# Side-chain replacements in a minibinder against an Enterococcaceae RidA family protein

The target is a RidA family protein from Enterococcaceae.

Target sequence: MGVNNLPYERYRAAGNLIFVSGQLPIDPETGEICSENISEQTNQIMHNISEVLDELNLTMDDVVKTTCFLTDIKDFELFNQAYSKHFGKRFPARSAYQVAALLKGALVEIEWVLSTK

Starting binder sequence: DDENVVEVVRLAARVPREEFQDFLRAVRKAARARAEELGAKSFFADPDSSPSGDPDKLDVEVKITFRN

Structure prediction before any mutation:
Amino acid sequence: MGVNNLPYERYRAAGNLIFVSGQLPIDPETGEICSENISEQTNQIMHNISEVLDELNLTMDDVVKTTCFLTDIKDFELFNQAYSKHFGKRFPARSAYQVAALLKGALVEIEWVLSTK
Amino acid sequence: DDENVVEVVRLAARVPREEFQDFLRAVRKAARARAEELGAKSFFADPDSSPSGDPDKLDVEVKITFRN
Repeated sequence: MGVNNLPYERYRAAGNLIFVSGQLPIDPETGEICSENISEQTNQIMHNISEVLDELNLTMDDVVKTTCFLTDIKDFELFNQAYSKHFGKRFPARSAYQVAALLKGALVEIEWVLSTK
Repeated sequence: DDENVVEVVRLAARVPREEFQDFLRAVRKAARARAEELGAKSFFADPDSSPSGDPDKLDVEVKITFRN
């Protein structure tokens, strides 16, 4: 059975790569989308993935690919400003594009691929 | 929003680029300890990095919000 009886795992390893389920801007205290603001949603996702990284004893430096789903591509600049602040040494490879909708009405979702050292 | 906020802490540091993530991890660890001291339910660390005058370093600001 998956995490919280859902039909997926938080992450799965394949060799030295770890594939993490798409991260939504869910506030862990409420279980709901944290706000209607794209920058705040992006920051919430970065917080949420930091918890996963800490559990795995990894950091953002170990992220090799992100895939960023936006519901409105016009949010890209604000999304990008919030996103970029969380990386220091180097950025992962990235794909970003617009989708029709995301679960719970999220404005952004990010899928993560990690590499162990 | 502000009614649930117990404390806000702002940090500023100049950090080597290669140490940025270890620095943020340390900040989160300290924030977790502070949340326990305050009896706060949660905290949120919002980092902001920018180029410094030294290409090997970043100017880092972290705003940490503690909530009931």

All structures and changes in binding described here are computational predictions, and none has been confirmed experimentally.

## Ala45→Pro

The first candidate carries Ala45→Pro in the binder's second strand and ranks level with the template, the best design so far. Alanine has no stable target contact, whereas the proline ring rests against target His47. This contact brings no evident gain, and alanine stays.

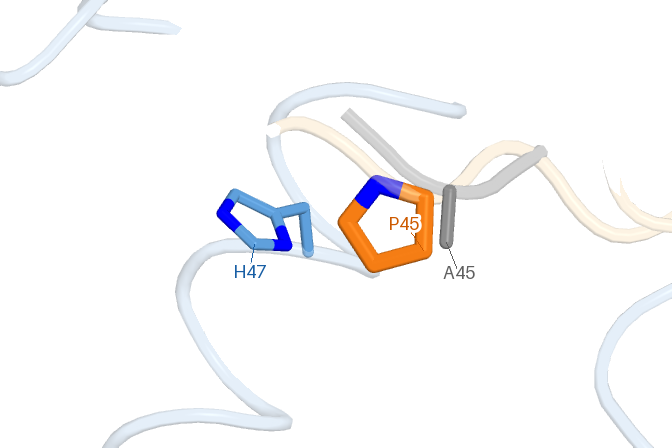
Ala45→Pro beside target His47, with the old side chain in gray, the new one in orange and target residues in blue. The close-ups each come from a single predicted structure, whose polar contacts are dashed; a bond that most other predictions lack is treated as absent in the text.

## Phe20→Ala

Phe20→Ala, in the first helix, leaves predicted binding essentially unchanged. The phenyl ring lies against target His86, Phe87 and Gly88, and alanine gives up these contacts. Binder Arg17 gains contact with target Lys89, which may compensate. The template keeps phenylalanine.

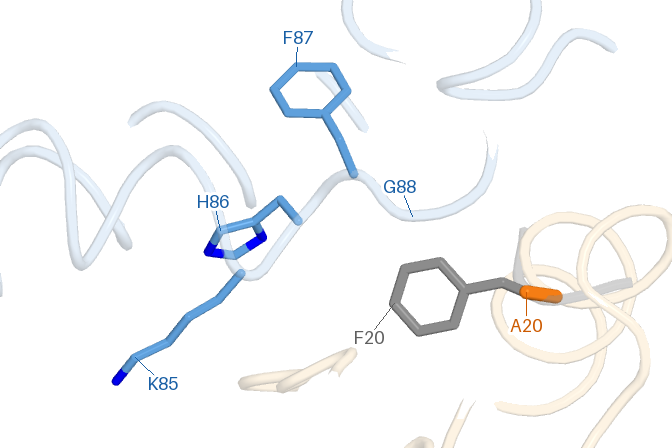
Phe20→Ala with target Lys85, His86, Phe87 and Gly88.

## Arg17→Phe and Arg25→Ser

Together, the helix replacements Arg17→Phe and Arg25→Ser have a neutral predicted effect. Position 17 trades a hydrogen bond to the target's Gly88 backbone for contact with Lys89. Position 25 loses hydrogen bonds to target Asn57 and the Leu58 backbone, and the short serine only grazes Asp54. The contacts do not explain why these losses are tolerated. Both arginines remain.

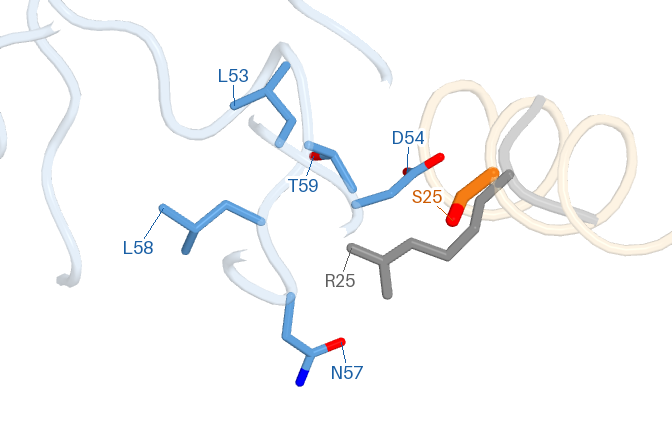
Arg25→Ser near target Asp54, Asn57, Leu58 and Thr59.

## Gln21→Gly

Gln21→Gly is predicted to strengthen binding. Glutamine extends from the helix across target Thr59, Met60 and Asp61 and hydrogen-bonds to the His86 backbone, while glycine bonds to Asp61 through its own backbone.

Removing the side chain may let the helix settle closer. Consistent with this, binder Glu18 gains a salt bridge to target Lys89, and binder Arg17 and Arg25 reach Lys89 and Thr59, respectively. This candidate becomes the template.

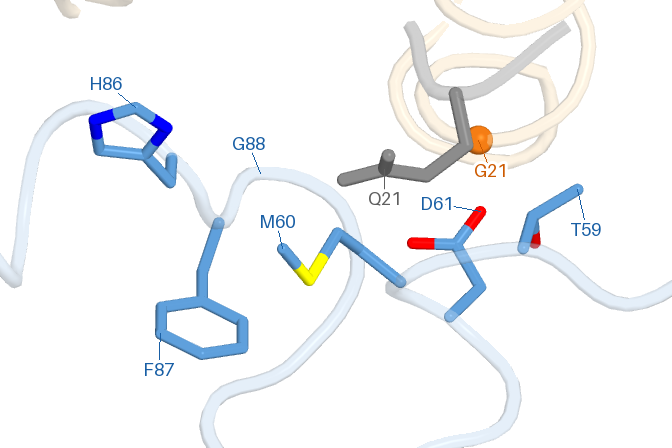
Gln21→Gly with target Thr59, Met60, Asp61 and His86.

## Asp48→Glu

The predicted effect of Asp48→Glu, in the second strand, is negative. Both acids contact target Lys85, and glutamate adds a salt bridge to it, so the contacts alone do not account for the decline. The longer, more flexible chain may cost more to hold in place. Aspartate is retained.

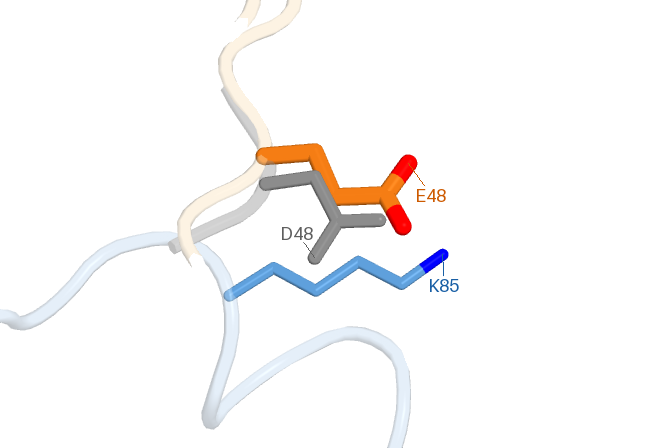
Asp48→Glu beside target Lys85.

## Phe44→Leu

With Phe44→Leu, the candidate ranks about the same as the template. This strand phenylalanine covers target Asn43, Gln44 and His47, whereas the smaller leucine reaches only His47. Binder Phe43 also comes against that histidine, perhaps offsetting the reduced coverage. Leucine is not adopted.

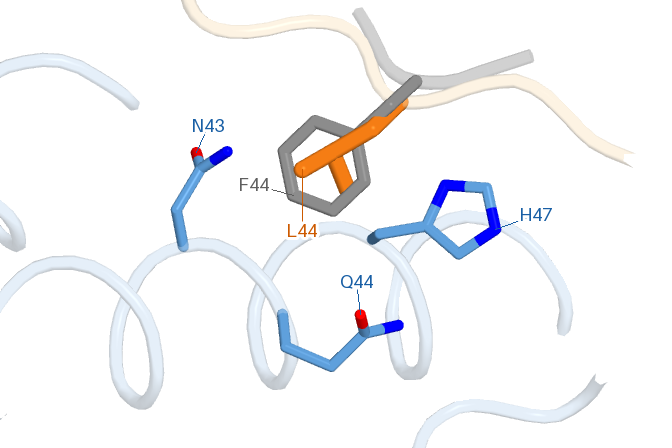
Phe44→Leu with target Asn43, Gln44 and His47.

## Arg28→Tyr and Lys41→Asn

Combining Arg28→Tyr in the helix with Lys41→Asn in the strand is predicted to weaken binding greatly. Arginine lies against target Ser50 and forms salt bridges with Glu51 and Asp54. Tyrosine contacts Ser50 and His47 but has no charge to offer the acids.

Position 41 only brushes target Glu29 before and after, so the lost salt bridges are the likelier cause, although neither replacement is tested alone. Both are discarded.

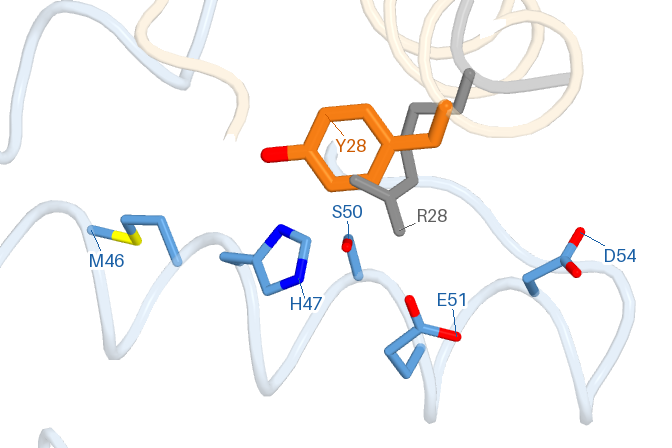
Arg28→Tyr with target His47, Ser50, Glu51 and Asp54.

## Lys29→Arg

Lys29→Arg makes no appreciable difference to the ranking. The helix lysine has no lasting contact with the target, and arginine keeps the same charge while just reaching target Asn57. Lysine stays.

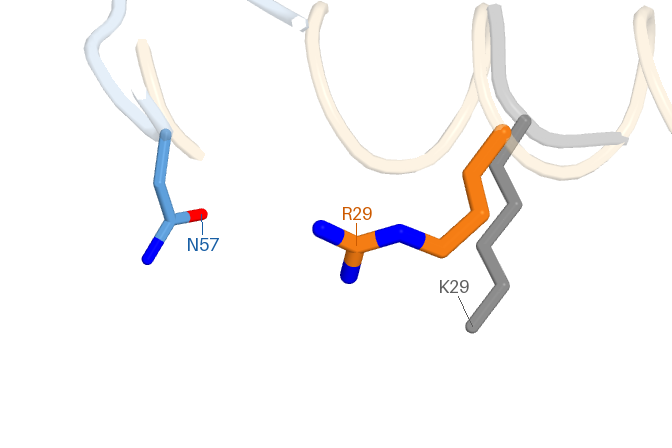
Lys29→Arg near target Asn57.

## Ser49→Val

For the strand replacement Ser49→Val, the predicted effect is neutral. Serine hydrogen-bonds to the target's Phe87 backbone. Valine, lacking a hydroxyl, instead leans on target Lys85 and forms a main-chain hydrogen bond with it. The two arrangements appear comparable, and serine is kept.

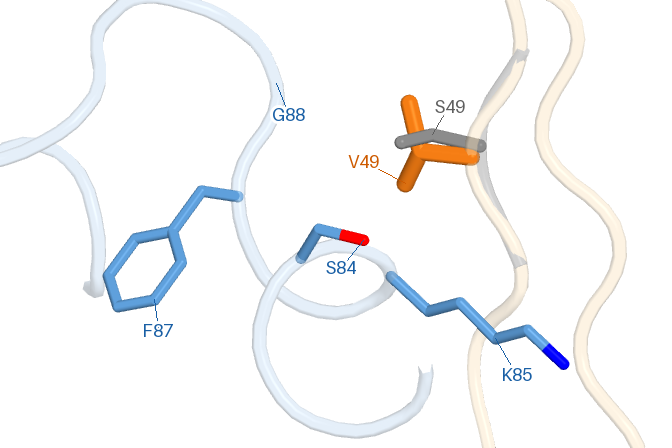
Ser49→Val with target Lys85 and Phe87.

## Phe20→Tyr

The candidate bearing Phe20→Tyr ranks higher. Tyrosine preserves the ring's contacts with target His86, Phe87 and Gly88 and adds a hydrogen bond to the Lys85 backbone. Since removing the ring was neutral on the earlier template, the benefit plausibly comes from the hydroxyl, which the ring holds within reach of the target's main chain.

Nearby, binder Arg17 exchanges its hydrogen bond to target Gly88 for a main-chain bond with Lys89, and binder Ser49 loses its bond to Phe87. Tyr20 joins Gly21 in the template.

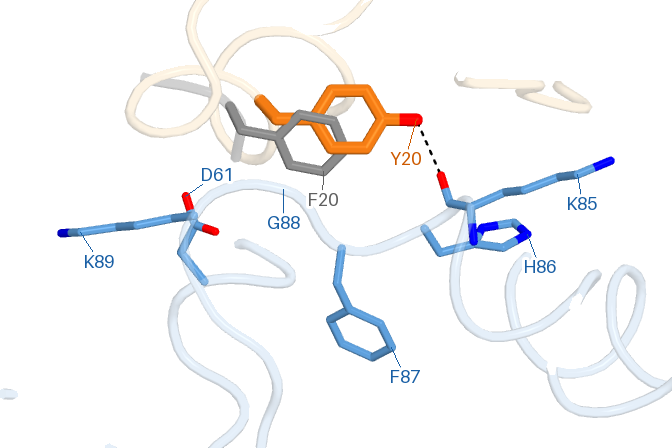
Phe20→Tyr with target Lys85, His86, Phe87 and Gly88.

## Tyr20→Phe and Phe44→Trp

Pairing Tyr20→Phe with Phe44→Trp has a negative predicted effect. Position 20 loses its hydrogen bond to the target's Lys85 backbone, while the larger tryptophan covers the same Asn43, Gln44 and His47 as phenylalanine. Undoing the previous gain could suffice to explain the result, leaving tryptophan's own effect unresolved. The template is unchanged.

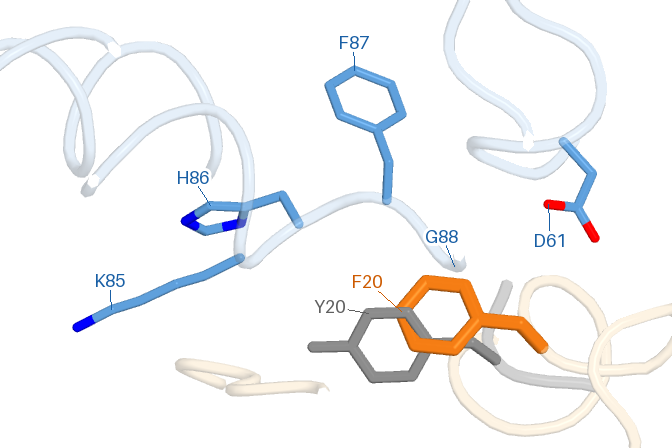
Tyr20→Phe with target Lys85, His86, Phe87 and Gly88.

## Pro47→Glu

Pro47→Glu, in the second strand, is predicted to weaken binding. Proline sits against target His86, and glutamate keeps that contact while adding a hydrogen bond. The bond may not repay the cost of drawing a charged group out of water, especially beside the binder's acidic Asp48. Proline remains.

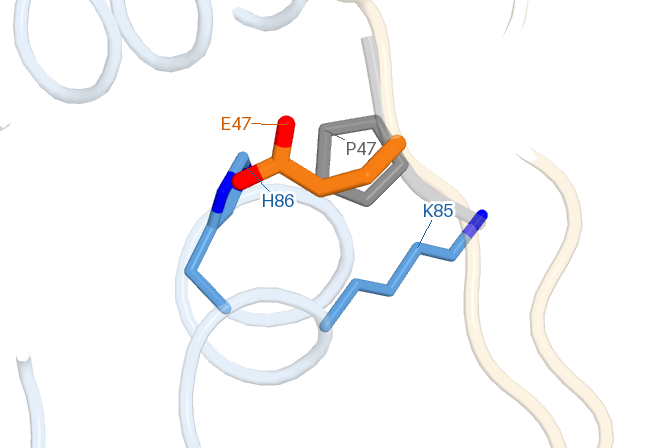
Pro47→Glu with target Lys85 and His86.

## Gly21→Leu and Pro47→Leu

A candidate with both Gly21→Leu and Pro47→Leu ranks far lower. Leu21 presses against target Thr59, Met60, Asp61 and Gly88, but the backbone hydrogen bond to Asp61 disappears, as do the bonds from binder Arg17 and Glu18 to target Lys89. Leu47 adds target Lys85 to the existing His86 contact.

Bulk at position 21 may push the helix away, in keeping with the earlier advantage of glycine over glutamine, but Leu47 could share responsibility. Neither is kept.

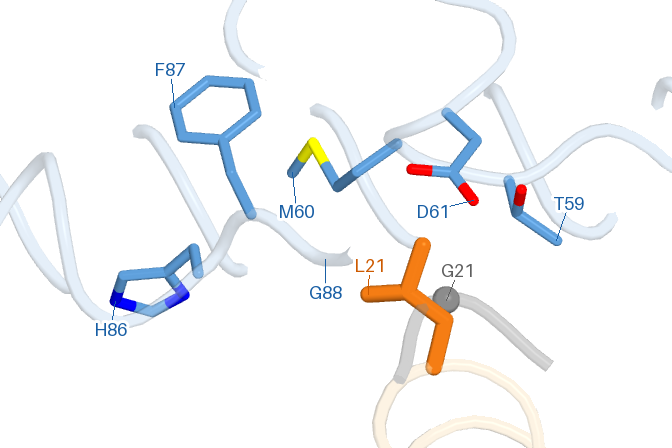
Gly21→Leu with target Thr59, Met60, Asp61 and Gly88.

## Lys29→Arg with Tyr20 present

On the current template, Lys29→Arg again leaves predicted binding about where it was. Neither side chain engages the target consistently, suggesting that this position lies outside the working interface. Lysine is retained.

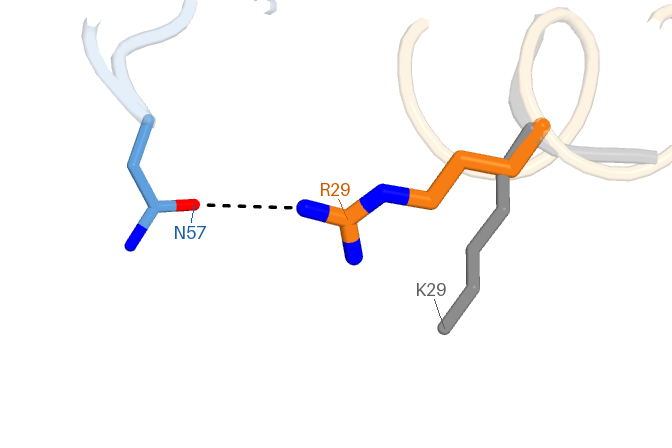
Lys29→Arg near target Asn57.

## Asp48→Gly

Asp48→Gly lowers the ranking. In this template, aspartate both contacts target Lys85 and forms a salt bridge with it, whereas glycine scarcely meets it. Glycine may also loosen the strand. As glutamate fared worse too, the site seems to prefer a short acid, and aspartate stays.

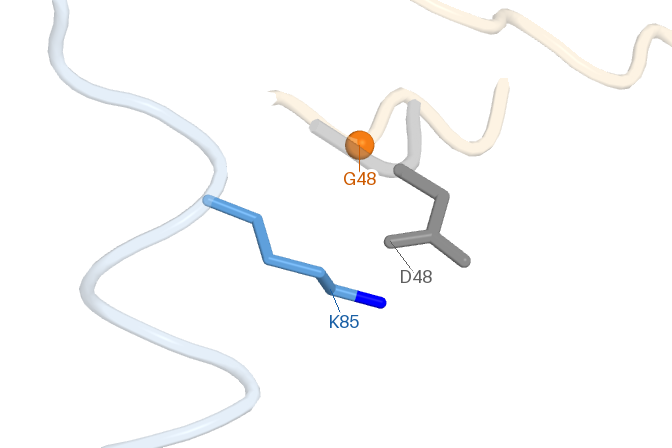
Asp48→Gly beside target Lys85.

## Ala45→Pro and Pro47→Val

The predicted effect of Ala45→Pro together with Pro47→Val is positive. Pro45 turns a marginal contact with target His47 into a fuller one, and Val47 takes over the contact with target His86. Binder Phe43 also gains a hydrogen bond from its backbone to His47.

Moving the proline may reshape the strand to fit this surface. Pro45 alone was neutral on the starting design and Val47 is never tested alone, so the gain can be assigned only to the pair. Both enter the template.

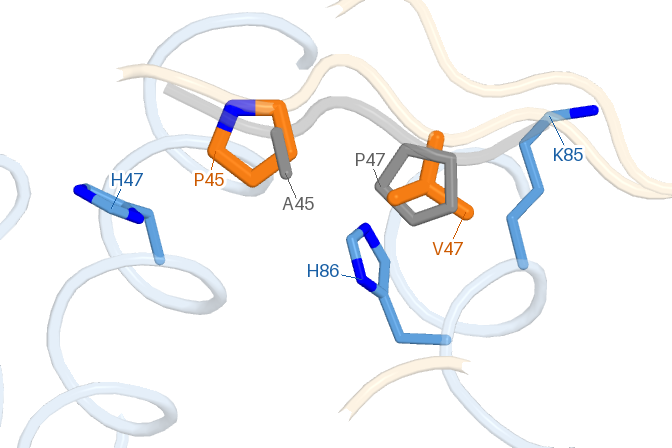
Ala45→Pro and Pro47→Val with target His47, Lys85 and His86.

## Arg17→Phe

Introduced alone, Arg17→Phe is predicted to weaken binding. Both residues lie against target Gly88, but the main-chain hydrogen bond with Lys89 is lost, perhaps because the rigid ring shifts the helix. That bond was absent from the starting design, which may explain why phenylalanine was tolerated there alongside Arg25→Ser. Arginine is kept.

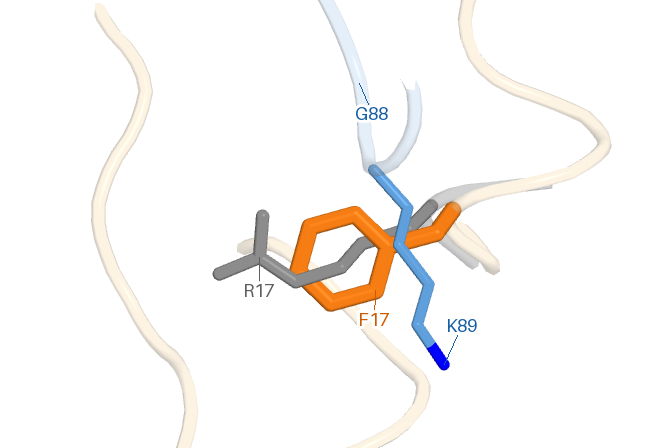
Arg17→Phe with target Gly88 and Lys89.

## The resulting design

The best design carries Phe20→Tyr, Gln21→Gly, Ala45→Pro and Pro47→Val. It ranks far higher than the starting binder, and its interface is predicted with confidence.

Final binder sequence: DDENVVEVVRLAARVPREEYGDFLRAVRKAARARAEELGAKSFFPDVDSSPSGDPDKLDVEVKITFRN

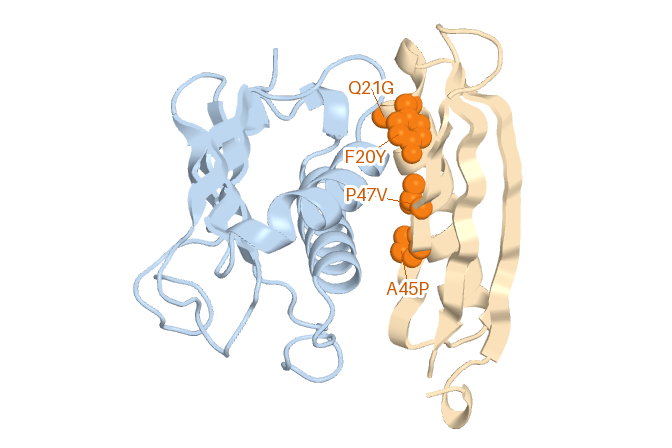
The final complex, with the target in pale blue, the binder in pale orange and side chains that differ from the start as orange spheres.

## What the target asks of a binder

Along the binder's helix, the predictions favor tyrosine at position 20, with its ring against target His86 to Gly88 and its hydroxyl able to reach the Lys85 backbone, and glycine at position 21. Binder Arg17 and Glu18 engage target Lys89. A positive charge at position 28 appears to suit target Glu51 and Asp54, with binder Arg32 also meeting Asp54.

Along the strand, they favor nonpolar residues at positions 43 to 45 around target His47, with Pro45 accompanied by a compact Val47 against target His86. Position 48 is best served by aspartate facing target Lys85. Position 29 tolerates arginine, position 44 leucine and position 49 valine.

The predictions argue against phenylalanine at position 17, glutamate at 47, and glutamate or glycine at 48. Less directly, they disfavor bulk at 21 and loss of charge at 28. Added hydrogen bonds and salt bridges do not always improve predicted binding here, and the side chain that supplies them apparently has to fit its site as well.